User: The target is the Syntaxin-6_N domain-containing protein from Hymenolepididae: MDRPDPFYVVRDEIVKSLSQARVEYEAWKHEVVTKSTNIKPMETALRESVRNIDWDLEDLQETVLIVEKNPSKFCISSEELRSRQQFLQEVKNIVKNVKDQLYDPNELITGIQKPIKFDVAIANNAVSGAANRLNQNMHHNLP

The starting binder is a nanobody, numbered sequentially along its chain: DVQLVESGGGLVQPGGSLRLSCAASESIFSAFAMAWYRQGPGEQRELVAVITLTDETKYADSVKGRFTISRDNAKNMVYLLMSNLRPEDTAVYYCNRRGREPWGQGTQVTVSS

This is the structural model for those sequences.
């Protein structure tokens, strides 16, 4: 098996980008909720990060499609493939929710929408369970 | 930390050809779609061509049929073969992963009669 599996390369990049976007989202959210006049720079940074994640999602989608078309070539179990699809969907949902709040910030101010949590299930590559538990623990420990 | 270095630009007559090269400093770029962009004088940077990790390609309408994007993952290279060049193709050309900061210096292509 000499062909590198690009899923984990793209996944790791998305996890980094989500971490950055979470920081930018919290800063933007703070300015929105306090009705600050200095929202624009925070909004611009967050929009750029979300756009970058959108583009990486296209690459991630292709890594999943390759495996779906040739499952035996990549030696990927059905459970692993479903785990990859779940990660892809969770990131898509985060991006969609951030975009929705950027479009109408008033729903955050009025409490109609709750702040977004940037937690995703990590696809198992070789060290299953441990990676998932670490992400879930980090999720519950964030303010 | 990862650098993309564009080269191969120059002065060429209308109808001429050029091959642009993009050297990536790391093999990580083989896992991503790569693109060429260009920015003409006083214009916004525009997408020219995309090559995906499965070597599928897409082109801006203005260059379709004249430009060919390709990649050589063993050499960490992305290429843009430009044929039948027109004065409107004059621009600084950039290689990038889907428009992400930071941009390289680019390579100047000038098509002059």

Model: Every structure and outcome here comes from computation, not from an assay.

User: What do R97K, R98Y and R100E do together in the binder's CDR3?

Model: They are predicted to be strongly deleterious. The original arginines form salt bridges with the target: Arg97 with Glu13 and Asp56, Arg98 with Glu58 and Asp59, and Arg100 with Asp56. The new design cannot be placed reliably. Losing positive charge against this acidic surface is a likely cause, though no single replacement can be blamed.

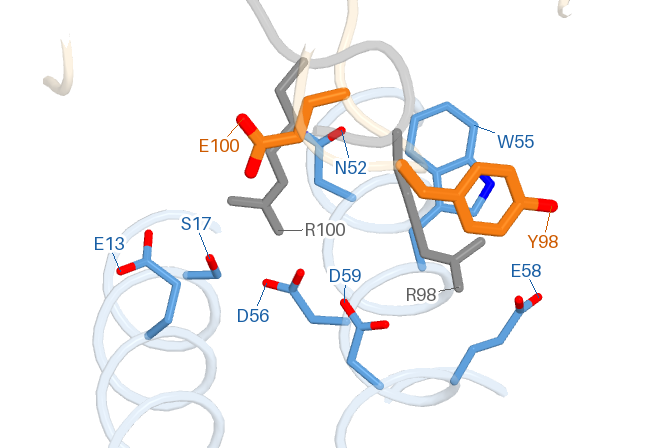
R100E and R98Y overlaid on the earlier pose near target Asp56, Glu58 and Asp59, with old side chains gray, new ones orange and target residues blue. Dashes in these pictures mark polar contacts in a single prediction; only those that persist from model to model count as bonds in the text.

User: What about I28V and A31P in CDR1, with K58D in CDR2?

Model: This design scores below the starting one. Ile28 and Ala31 originally rest against target Val9, Ala31 also meets Pro6, and binder Lys58 has no stable contact. The new binding mode is uncertain; a shorter side chain, a proline-constrained loop or added negative charge could each contribute.

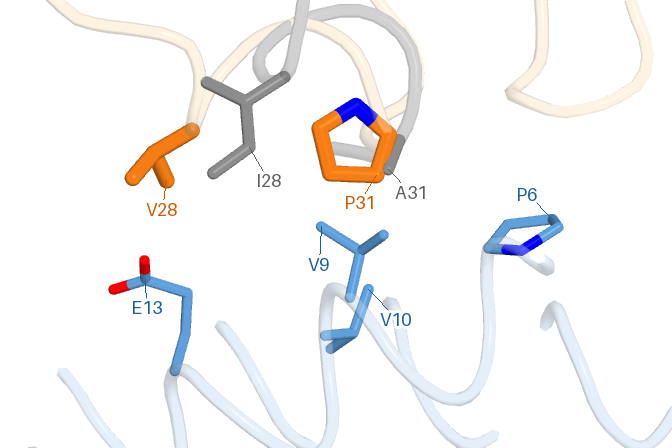
A31P and I28V beside target Pro6, Val9, Val10 and Glu13.

User: And F32Y alone, in CDR1?

Model: It is expected to reduce affinity. Phe32 lies against target Val9, Val10, Glu13 and Asp59, while the tyrosine design has no dependable pose. There may be little room for an added hydroxyl.

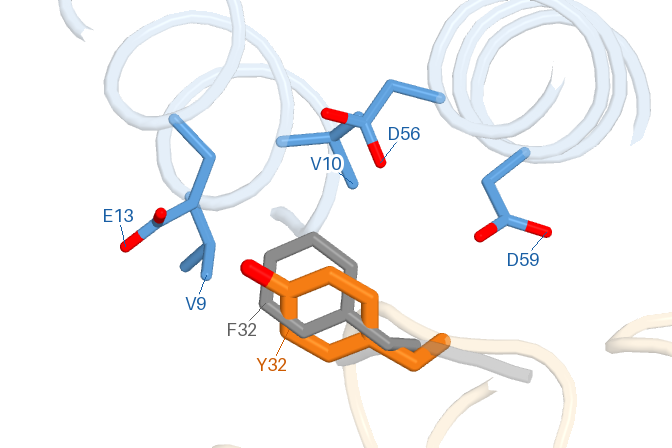
F32Y among target Val9, Val10, Glu13 and Asp59.

User: What happens with F32G?

Model: Glycine is also predicted to be harmful, and leaves the binder's placement unresolved. It removes the ring that covers the target's two valines. Together with tyrosine, this suggests a preference for a large, wholly nonpolar side chain.

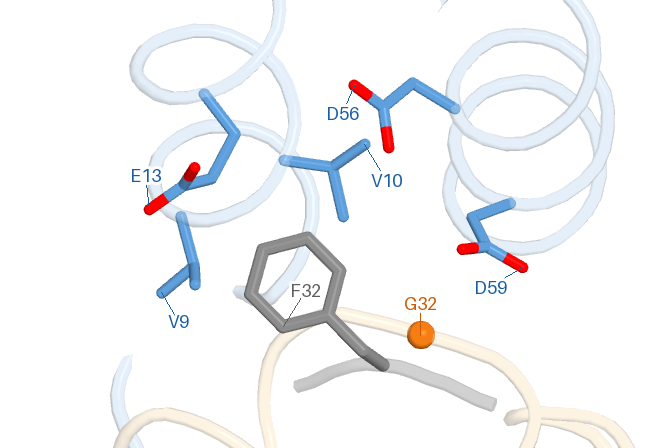
F32G with target Val9, Val10, Glu13 and Asp59.

User: How does R97I fare in CDR3?

Model: It is predicted to be deleterious. Isoleucine cannot reproduce the salt bridges from Arg97 to target Glu13 and Asp56, which may be why no convincing complex emerges.

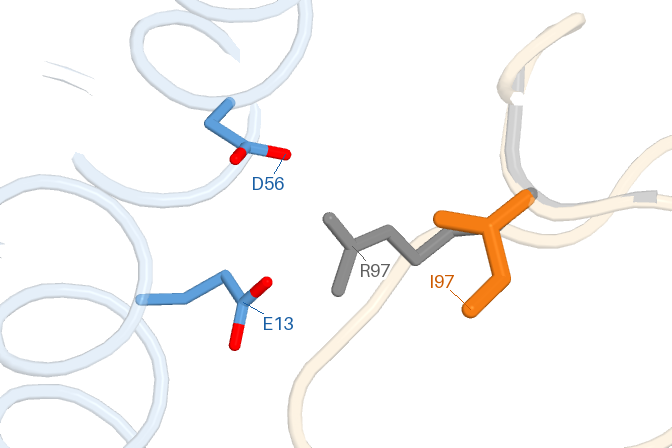
R97I overlaid on the earlier pose beside target Glu13 and Asp56.

User: What does T54S do in CDR2?

Model: It is predicted to be neutral. Threonine touches target Ile66, whereas serine, one methyl group smaller, hydrogen-bonds to Glu62. The exchange appears even, and it is not kept.

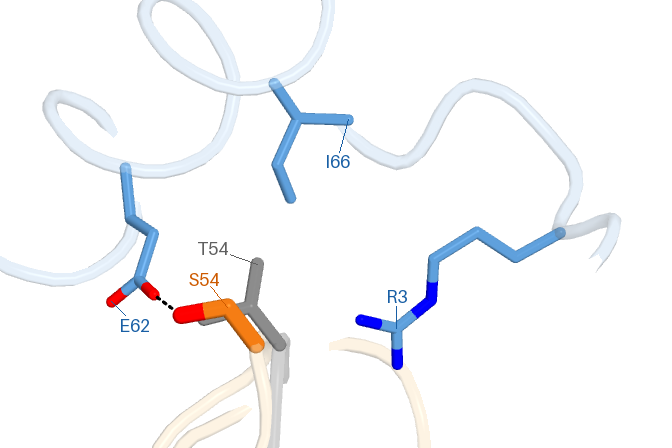
T54S near target Arg3, Glu62 and Ile66.

User: And L53F, next door?

Model: It is predicted to be harmless, but the starting nanobody remains the best design so far. Leu53 contacts target Asp59, Glu62 and Ile66; phenylalanine meets Pro6 and Ile66. Binder Ile28 also gains target Glu13 while Phe32 loses Val9, so the changes may cancel.

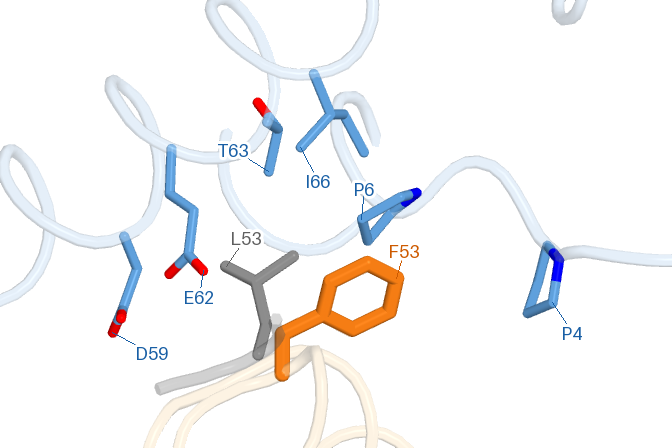
L53F near target Pro6, Asp59, Glu62 and Ile66.

User: What about E26L in CDR1?

Model: This is expected to enhance affinity and is carried forward. Glu26 has no persistent partner, but leucine lies against target Arg3, which also gains a hydrogen bond to binder framework residue Asn76. Three contacts disappear: binder Ile28 with Val9, Leu53 with Asp59, and the Arg97 salt bridge with Asp56. Engaging Arg3, or shedding a negative charge, may outweigh those losses.

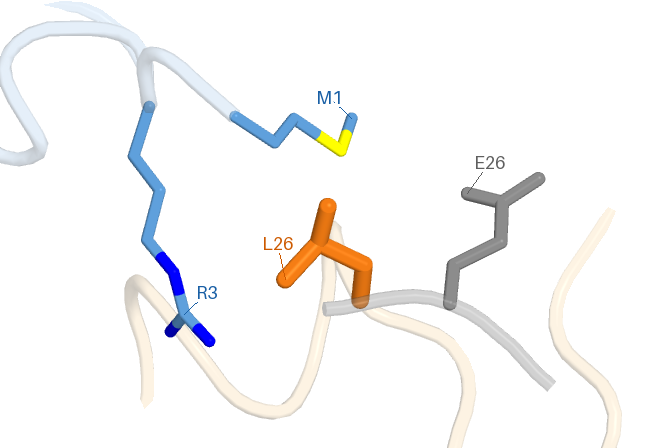
E26L near target Met1 and Arg3, with the old binder overlaid on the new pose.

User: What comes of adding D55G in CDR2 and E101G in CDR3?

Model: The pair is predicted to be beneficial, and both join the best design so far. Contacts do not explain this: neither position steadily touches the target before or after, and binder Leu26 and Thr52 lose their respective contacts with Arg3 and Glu62. Removing two acids might ease repulsion from the target, or glycine might relax the loops.

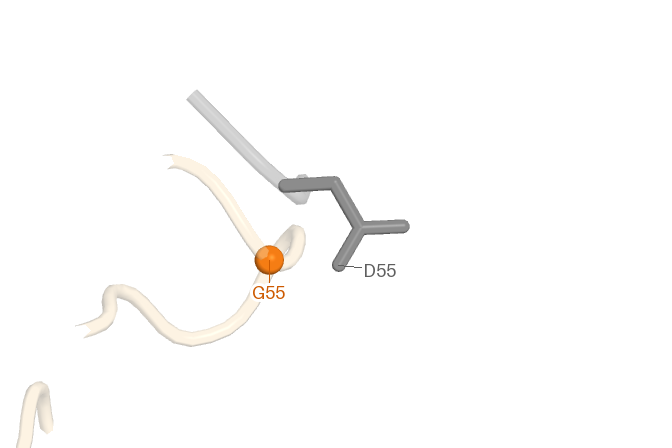
D55G, with no target residue close enough to draw.

User: How about I28V, T54D and G99R, one in each CDR?

Model: That design scores far below the best design so far and has no trustworthy pose. Beforehand, Ile28 touches target Val9, Thr54 meets Ile66 and hydrogen-bonds to Glu62, and Gly99 grazes Arg51, Asn52 and Trp55. Aspartate could repel Glu62, and arginine could be crowded or repelled near Arg51, but these effects are not separated.

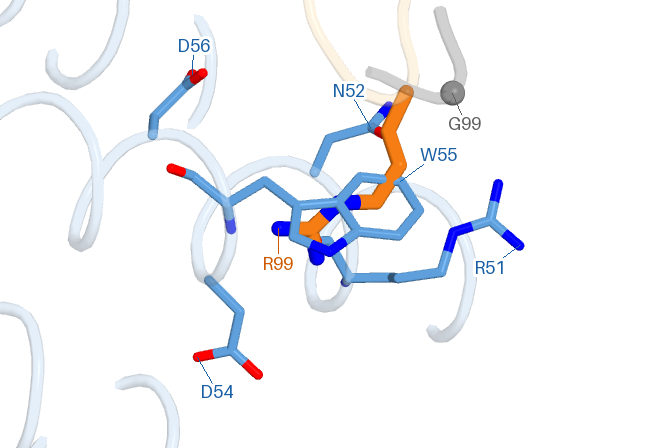
G99R overlaid on the earlier pose near target Arg51, Asn52 and Trp55.

User: What does R100T do in CDR3?

Model: It is expected to reduce affinity sharply. Arg100 lies along target Asn52, hydrogen-bonds to its backbone and forms a salt bridge with Asp56. Threonine only brushes Glu48 and Asn52. Binder Arg97 regains its bridge to Asp56 without rescuing the design, suggesting that reach and charge matter at position 100 itself.

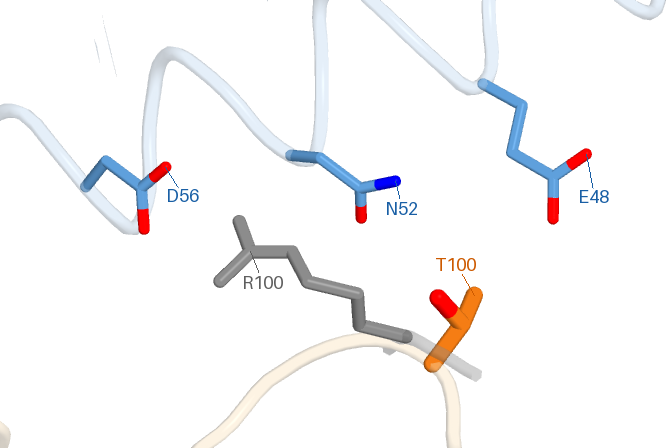
R100T beside target Glu48, Asn52 and Asp56.

User: And A33V in CDR1?

Model: It is predicted to be very harmful. Ala33 makes a backbone hydrogen bond to target Asp59, and with valine the complex becomes uncertain. Valine has the same backbone groups, so its branched side chain may obstruct the close approach or shift the loop.

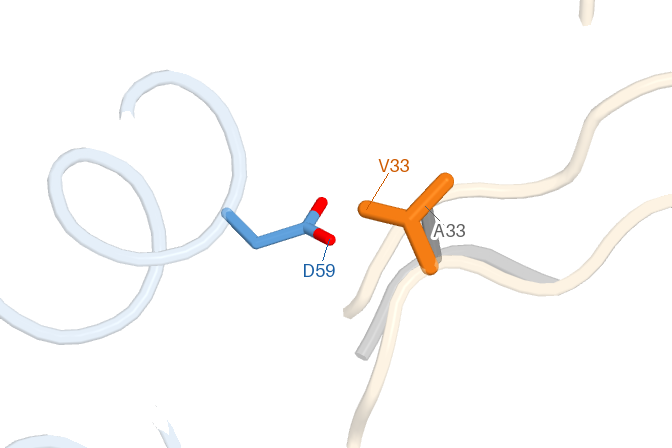
A33V overlaid on the earlier pose beside target Asp59.

User: What about S30D and M34L in CDR1, combined with T54S?

Model: This design scores above the best design so far, and all three replacements are kept. Where Ser30 has no lasting contact, Asp30 forms a salt bridge with target Arg3, and binder Leu26 returns to that arginine. Ser54 gives up target Ile66 but adds a backbone hydrogen bond to the existing bond with Glu62. Neither Met34 nor Leu34 steadily touches the target. The new charge pair is a plausible contributor, since T54S alone is neutral in the starting design, but its effect is not isolated.

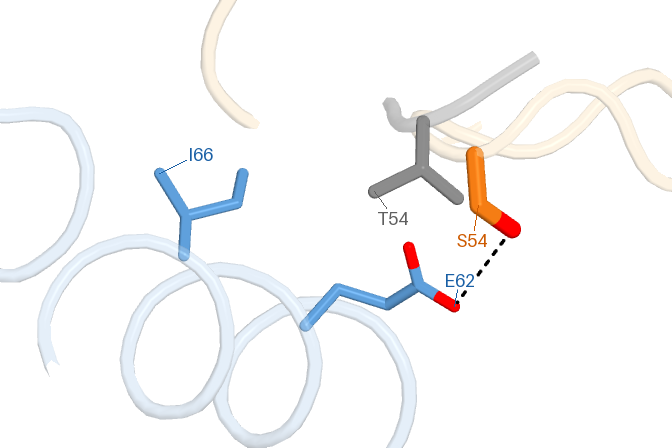
T54S beside target Glu62 and Ile66.

User: How does L53Y fare in CDR2?

Model: The prediction is strongly deleterious. Leu53 now rests against target Glu62, while tyrosine meets Ile66 instead. Phenylalanine is tolerated in the starting design, so ring size alone is a poor explanation; the hydroxyl or the altered neighboring residues may matter.

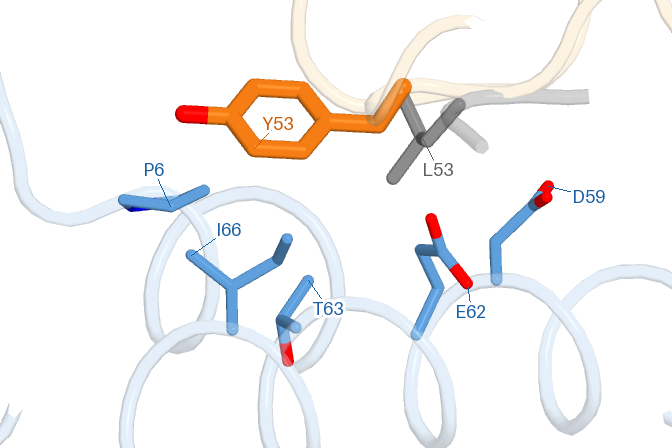
L53Y near target Pro6, Asp59, Glu62 and Ile66.

User: What do S27N, D30S and F32M do in CDR1?

Model: Together they are expected to reduce affinity greatly. Position 27 loses a glancing contact with target Val9, Ser30 loses the Arg3 salt bridge, and Met32 retains Val10 and Glu13 but not Val9 or Asp59. Binder Leu26 also leaves Arg3, and Leu53 shifts from Glu62 to Pro6. Both releasing Arg3 and replacing the broad ring could contribute.

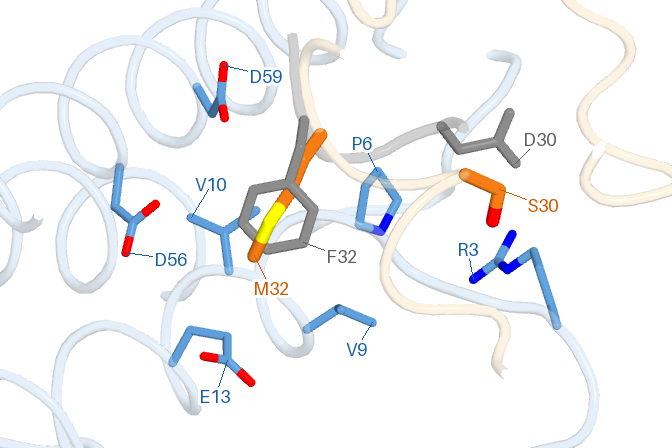
F32M and D30S near target Arg3, Val9, Val10, Glu13 and Asp59.

User: And L53M and S54L in CDR2, with G99V in CDR3?

Model: They are predicted to be highly harmful. Met53 keeps target Glu62 and adds Asp59 and Ile66. Leu54 lies against Glu62 and Ile66, retaining the backbone hydrogen bond but losing serine's other bond to Glu62. Val99 sits against Trp55, which glycine only skims, while binder Ala31 loses target Pro6. The extra packing does not explain the result, though covering acidic groups with nonpolar side chains may be costly.

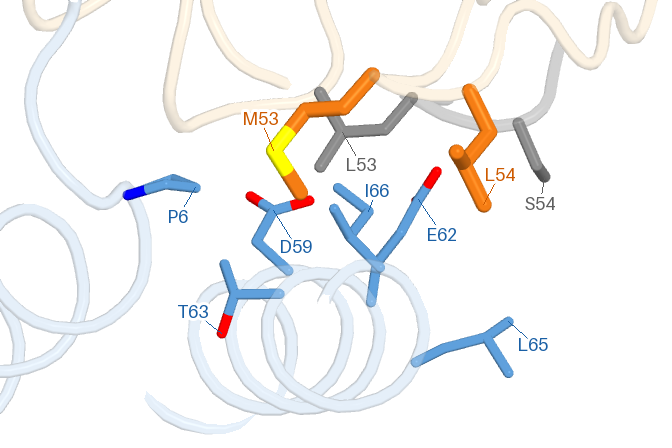
L53M and S54L near target Asp59, Glu62 and Ile66.

User: Which design is best overall?

Model: The one carrying E26L, S30D, M34L, T54S, D55G and E101G scores far above the start and has a confidently predicted interface: DVQLVESGGGLVQPGGSLRLSCAASLSIFDAFALAWYRQGPGEQRELVAVITLSGETKYADSVKGRFTISRDNAKNMVYLLMSNLRPEDTAVYYCNRRGRGPWGQGTQVTVSS

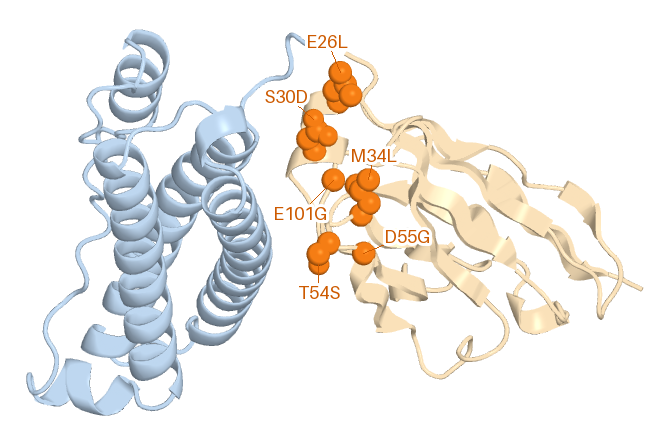
The final complex, with the target pale blue, the binder pale orange and side chains that differ from the start as orange spheres.

User: What does this target want from a binder?

Model: The predictions favor arginines at binder positions 97, 98 and 100, facing the acidic helical surface formed by target Glu13, Asp56, Glu58 and Asp59. Arg98 also lies against target Trp55, though it is never replaced alone. In CDR1, they favor Phe32 over target Val9 and Val10, flanked by Ala31 against Pro6 and a small Ala33 whose backbone bonds to Asp59.

Around that core, the preferred design engages target Arg3 through nonpolar Leu26, acidic Asp30 and polar Asn76. It meets target Glu62 with Leu53 and a small hydroxyl-bearing residue at 54. Glycines in place of the unpaired acids at binder positions 55 and 101 are favored as a pair.

The predictions argue against removing the CDR3 arginines, replacing Phe32, enlarging Ala33 or putting tyrosine at 53. Aspartate or leucine at 54 and larger residues at 99 also look unfavorable, although that evidence comes only from combined replacements.